Biochemist: A phenylalanine at the very end of the target chain sits amid the binding site. The target is a DUF5348 domain-containing protein: MKNSEGNFDDMPVGEIISYEHFLYLLDTGREIEFYFNNKEYFIGHHKEGRVLWQKQIQLSDYYNGDNRILLDTFKIESVTLRELINKEHLKISTVF

The starting design is an 89-residue minibinder: QLSEEELEELLRLFEAFSSGSISDDEFREALRRLFERVIEEAESSESAESSFERFEIRRRAKKSFFRLFRGNERALEILREAVKEVRNQ

This is the structural model for those sequences.
Amino acid sequence: MKNSEGNFDDMPVGEIISYEHFLYLLDTGREIEFYFNNKEYFIGHHKEGRVLWQKQIQLSDYYNGDNRILLDTFKIESVTLRELINKEHLKISTVF
Amino acid sequence: QLSEEELEELLRLFEAFSSGSISDDEFREALRRLFERVIEEAESSESAESSFERFEIRRRAKKSFFRLFRGNERALEILREAVKEVRNQ
Repeated sequence: MKNSEGNFDDMPVGEIISYEHFLYLLDTGREIEFYFNNKEYFIGHHKEGRVLWQKQIQLSDYYNGDNRILLDTFKIESVTLRELINKEHLKISTVF
Repeated sequence: QLSEEELEELLRLFEAFSSGSISDDEFREALRRLFERVIEEAESSESAESSFERFEIRRRAKKSFFRLFRGNERALEILREAVKEVRNQ
């Protein structure tokens, strides 16, 4: 019941979350910090669209479209975010 | 990082909201003004010159605010709205 009703935690700090949960956060307008291989990454939501950062390094173009496509397009080390999420390689740091 | 004065002000706003002493709209507007002030002061203090530097200041400020309201879903929703208003300016 609760999982199927969109009762995803809005602040799943320190958790590994599902693709559907990650997508929910993006679709509700959130910005997400997460860890991969002990490095922190950030999906920002700027006026120009969403963009992936590692500290000062921009890792993607700005993208202002469907978040499913975003997760298929944004990559870390040549691996899409969707694949990294599904393999449980990302751990949430902070959600804005 | 928030100054002691900024943190105290934010905590007082949260207490006023939690007690029902101020409305959701009053809370949102007060958060918006405080957040705007915090980032403006940080930009000045750090001599932020690039869009990345300003973006990083904003991210740090958001982190400080959001962490304080952890566990209160309604306050976090209102904070998100307030921050968006500053972002669009």

How do they meet?

Structural biologist: That phenylalanine is target F96, and binder R59, K62, K63, F66 and R80 gather around it. The binder's third helix forms salt bridges with target E31, E33 and E40, and also covers the target's F42, H46 and W53. All the structures and binding outcomes here are computed, not measured.

Biochemist: Does K63R strengthen binding to the target?

Structural biologist: Yes, it strengthens predicted binding and becomes the current lead. In helix 3, the lysine pairs with target E33 and E40 and rests against T94 and F96. Arginine keeps E33 and F96 as the pose shifts, so the contacts alone don't explain the gain.

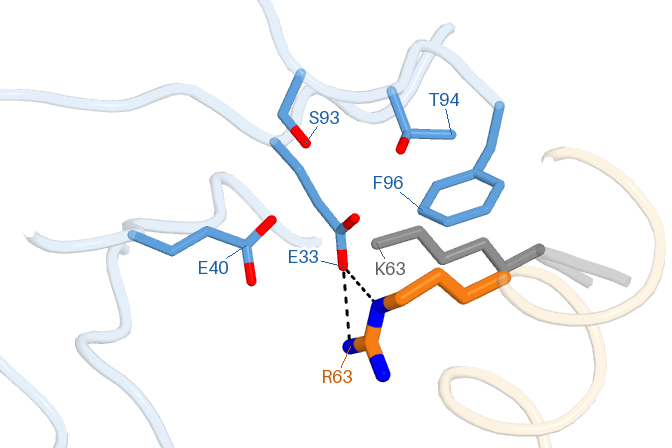
K63R beside target E33, E40, T94 and F96, with the old side chain gray, the new one orange and target residues blue. Throughout, dashed lines are the polar contacts of just the one model drawn; some don't hold up in repeat predictions, and the text doesn't count them.

Biochemist: Does the F55Q mutant bind less well than the current lead?

Structural biologist: Yes, less well in the model. Binder F55, in helix 3, lies against target F42 and H46. Losing that aromatic packing may be the cost, but the mutant can't be placed reliably. Phenylalanine stays.

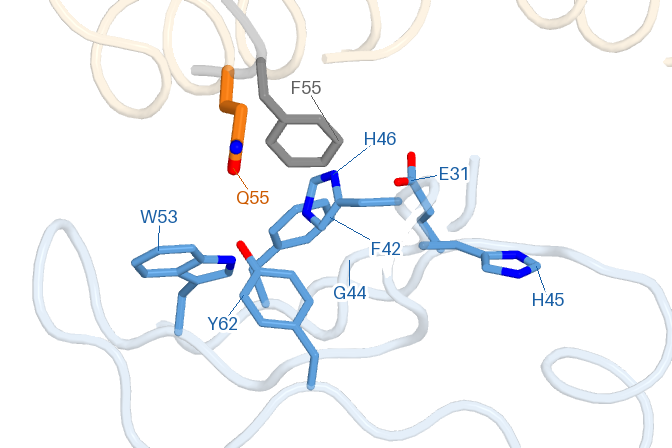
F55Q near target F42, H46 and W53.

Biochemist: Can R63M out-bind the current lead?

Structural biologist: No, it is predicted to fall far short. Methionine has no charge to replace arginine's salt bridge with target E33, a plausible cause, though the mutant's pose is too uncertain to interpret.

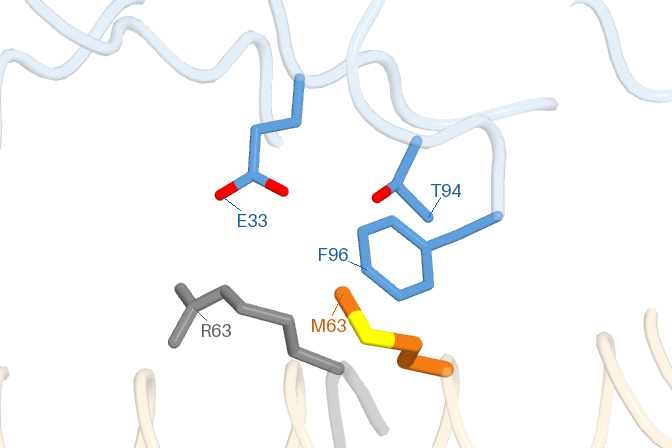
R63M with target E33, T94 and F96.

Biochemist: Would F52G be worth keeping for binding purposes?

Structural biologist: Yes, predicted binding improves, and it is carried forward. Binder F52, in helix 3, leans on target W53 and Q56, which glycine only grazes. However, binder F55 now reaches W53, and binder E56 settles against target K55 and Q56. Removing the bulky ring may let its neighbors fit more closely.

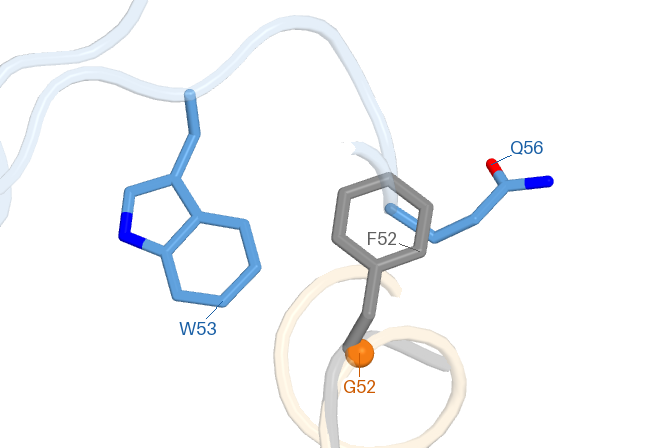
F52G near target W53 and Q56, with the old binder laid onto the new pose.

Biochemist: Does R63L improve binding, or is it a liability?

Structural biologist: It's a serious predicted liability. In the current lead, R63 bridges to target E33 and E40 and lies against F96. Leucine, shorter and uncharged, only brushes E33, T94 and F96. Binder R59 also stops packing against E33, and binder R67 loses its hydrogen bond to T94.

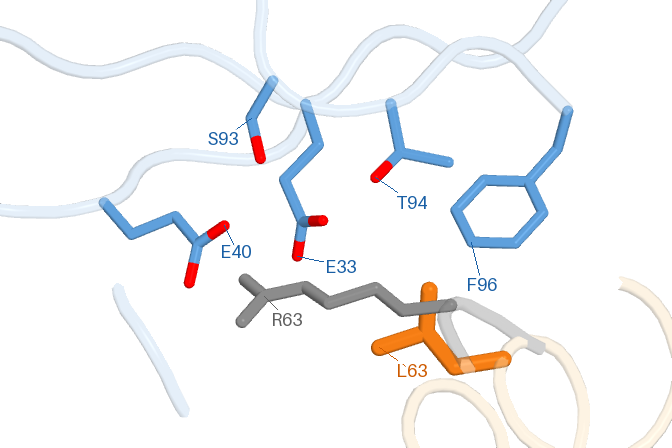
R63L among target E33, E40, T94 and F96.

Biochemist: How does binding shift, if at all, with R80E?

Structural biologist: It shifts sharply downward in the prediction. Binder R80, in helix 4, sits near the similarly charged target R30, so reversal looks attractive. Yet arginine packs against R30 and F96, while glutamate hardly reaches target G29 and R30. That packing apparently outweighs the repulsion. A new hydrogen bond from binder R67 to the target S93 backbone doesn't compensate.

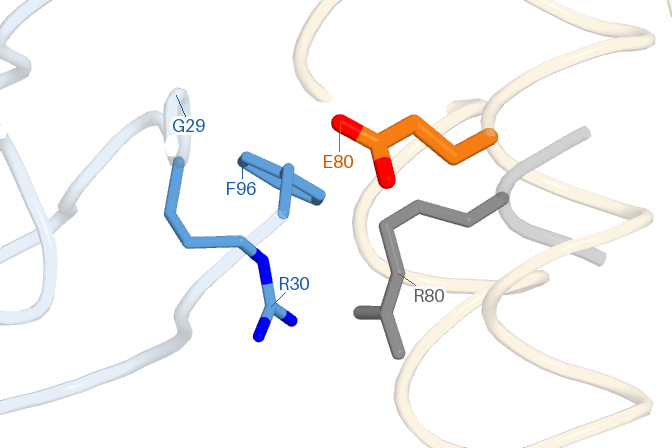
R80E beside target G29, R30 and F96.

Biochemist: Does R67S strengthen binding?

Structural biologist: No, computed binding stays about the same, and the lead keeps arginine. Serine gives up this helix 3 residue's hydrogen bonds to target S93 and T94, and binder F66 loses touch with target M11. Those bonds may add little because water can satisfy the same groups.

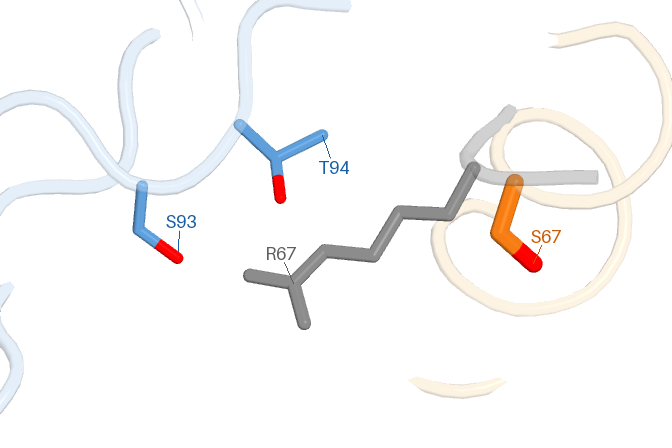
R67S with target S93 and T94.

Biochemist: Does R63V/F66Y bind less well than the current lead?

Structural biologist: Yes, it is expected to bind far less well. Valine loses arginine's salt bridges and F96 packing, and scarcely meets target E33. Tyrosine, a helical turn along, keeps phenylalanine's contact with target F96 but not M11. Binder R67 also loses its bond to target T94. The other position 63 mutants make valine the suspect, but this pair doesn't separate the effects.

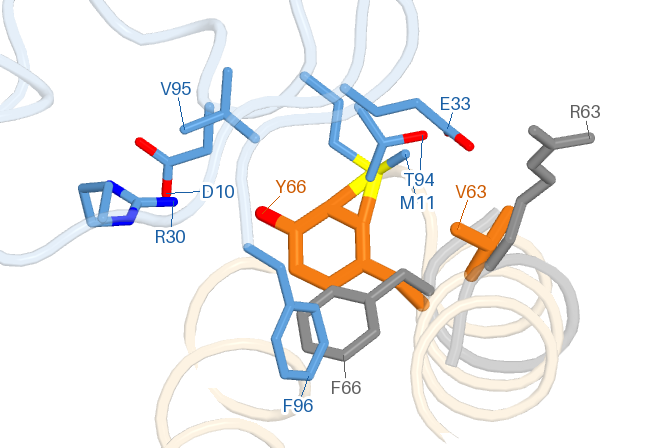
R63V/F66Y near target M11, E33, T94 and F96.

Biochemist: With G52 now in the binder, can F55Q out-bind the current lead?

Structural biologist: Yes, the model says it can, and it becomes the current lead. Phenylalanine touches target F42, H46 and W53, while glutamate retains only W53, which doesn't explain an improvement. The same mutation was unfavorable alongside binder F52, so its effect seems to depend on that neighbor.

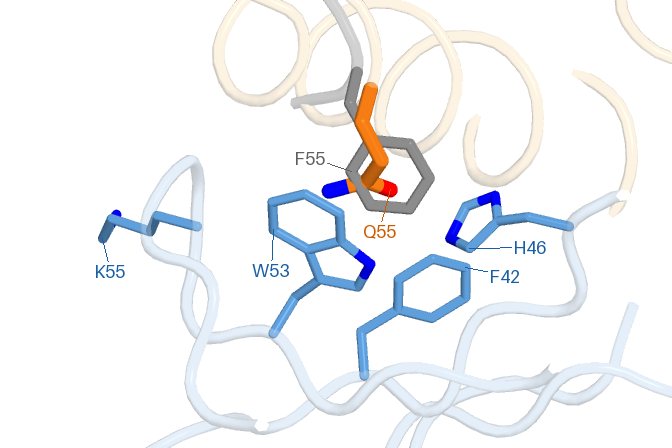
F55Q among target F42, H46, W53 and K55.

Biochemist: If Q1S/N88D were adopted, would it be worth keeping?

Structural biologist: Not especially; predicted binding barely changes, and the pair is left out. These residues lie at the binder's ends, with no lasting target contact before or after. A hydrogen bond appears between binder R63 and target Y35, without evident benefit.

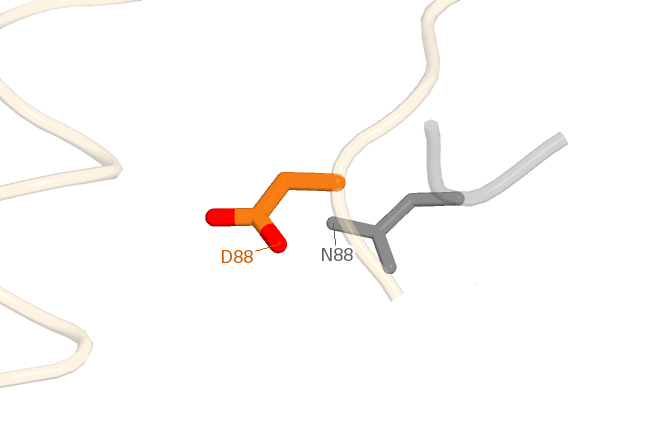
N88D, with the old binder laid onto the new pose and no target residue close enough to draw.

Biochemist: Does E46A improve binding, or is it a liability?

Structural biologist: Neither; it's neutral in the model, so glutamate remains. This helix 2 position doesn't engage the target with either side chain.

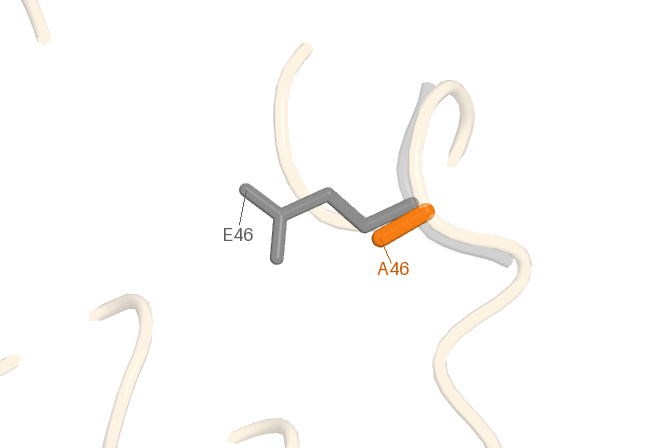
E46A, with no target residue near enough to show.

Biochemist: How does binding shift with R80E, now that the binder carries Q55?

Structural biologist: Predicted binding again drops steeply. Arginine's packing against target R30 and F96 disappears, and glutamate finds no stable partner. A complementary charge presumably offers little when the side chain doesn't hold against the surface.

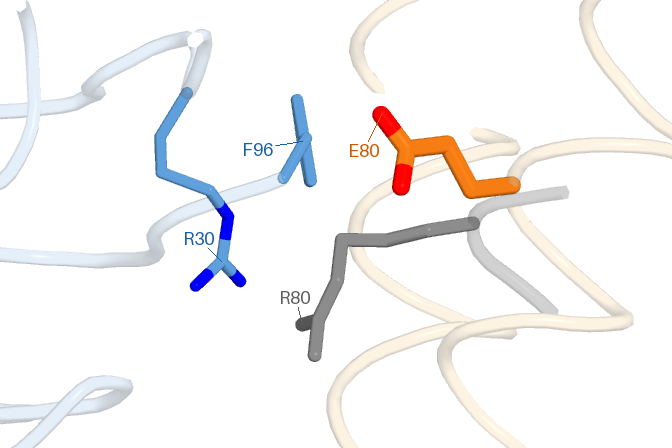
R80E near target R30 and F96.

Biochemist: Does R70V strengthen binding?

Structural biologist: No, modelled binding stays about level, and valine isn't adopted. In the loop after helix 3, arginine rests on target V13, whereas valine just skims target M11. This contact looks dispensable.

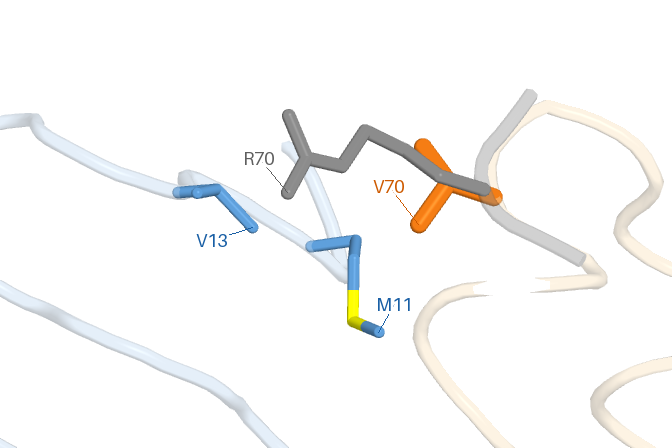
R70V beside target M11 and V13.

Biochemist: Does R63L, in this background, bind less well than the current lead?

Structural biologist: Yes, less well by prediction. Leucine does pack against target T94 and F96 here, but the salt bridges to E33 and E40 are gone, and binder R70 leaves target V13. Hydrophobic contact seems a poor exchange for charge pairing.

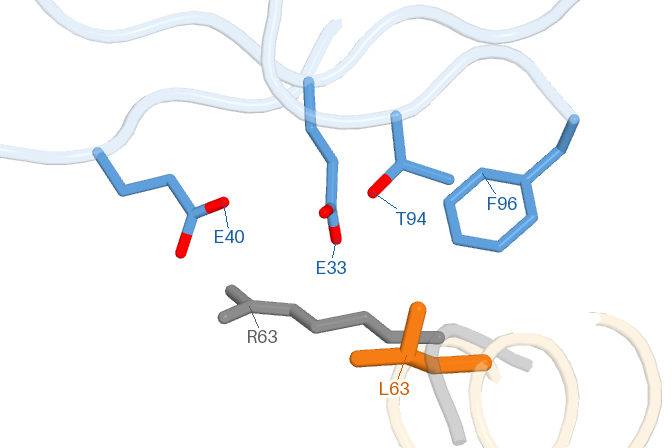
R63L with target E33, E40, T94 and F96.

Biochemist: Can Q89N out-bind the current lead?

Structural biologist: No, they tie in the prediction, and glutamine stays. The binder's terminal residue makes only glancing contact with target K47, and the shorter asparagine holds none, so little is at stake.

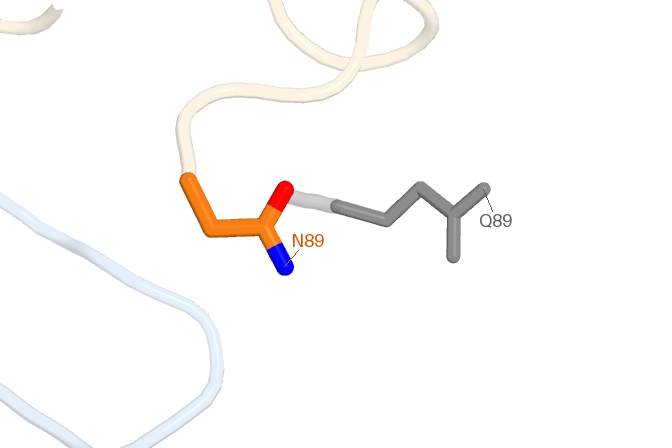
Q89N, with the old binder laid onto the new pose and no target residue within drawing range.

Biochemist: Would R63M be worth keeping in the current lead?

Structural biologist: No, computed binding declines greatly. Methionine lies against target T94 and F96 but cannot reproduce arginine's pairing with E33 and E40. Binder R59 also loses its salt bridge to E40, and binder R70 its contact with target V13. Length and flexibility apparently aren't enough without the charge.

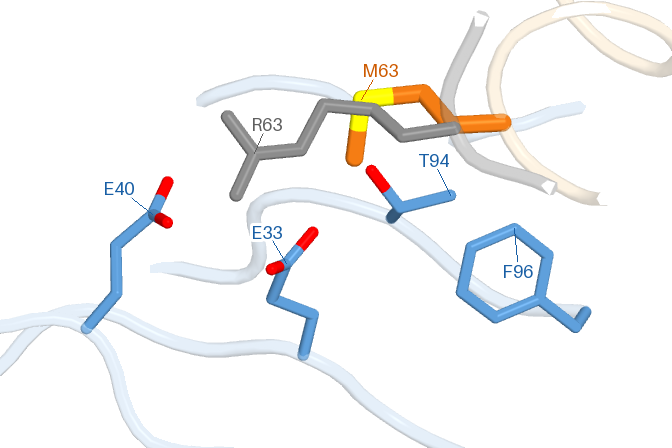
R63M among target E33, E40, T94 and F96.

Biochemist: Does S51P/L76R improve binding, or is it a liability?

Structural biologist: It improves predicted binding, and both mutations are kept. Position 51, in helix 3, has no persistent target contact as serine or proline. Neither does L76 in helix 4, but arginine there forms a salt bridge with target D10 and packs against M11. That is a plausible source of the gain, although proline could affect the helix's shape, and neither mutation appears alone.

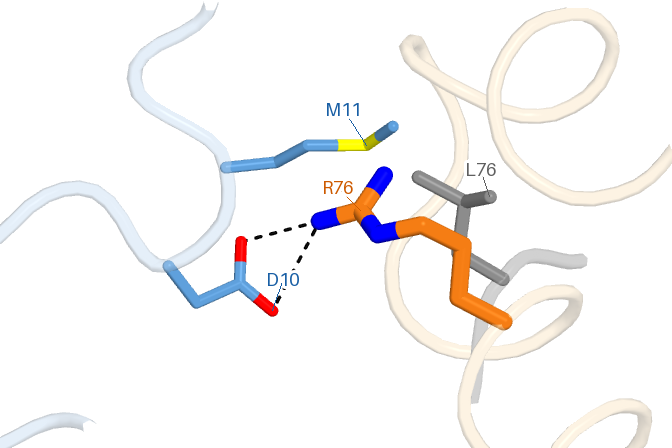
L76R beside target D10 and M11.

Biochemist: Which design comes out best overall?

Structural biologist: The one carrying S51P/F52G/F55Q/K63R/L76R. It is predicted to bind far better than the start, and its interface is confidently modelled. Its sequence is: QLSEEELEELLRLFEAFSSGSISDDEFREALRRLFERVIEEAESSESAESPGERQEIRRRAKRSFFRLFRGNERAREILREAVKEVRNQ

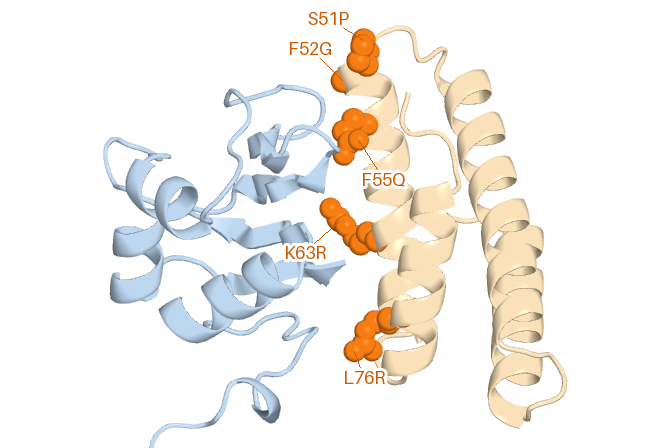
The final complex, with the target pale blue, the binder pale orange and side chains that differ from the start as orange spheres.

Biochemist: So what does this target want from a binder?

Structural biologist: The predictions favor long, positively charged side chains that pair with its acidic residues while packing around F96. Binder position 63 is the clearest case: arginine, facing target E33 and E40, does better than lysine, leucine or methionine. Binder R59 shares those glutamates, K62 pairs with target E31, and F66 adds packing on target F96, though none of these is mutated alone. Binder R80 is favored against target R30 and F96 despite the like charge.

Near target W53, the predictions favor glycine at binder position 52 and, with that in place, glutamine at 55, which touches target F42 and W53 in the final model. They also favor binder R76 facing target D10 and M11, at least alongside P51. The changes at binder positions 46, 67, 70 and the chain ends make little predicted difference. What they argue against is a hydrophobic replacement at 63, glutamate at 80, or glutamine at 55 while 52 is still phenylalanine.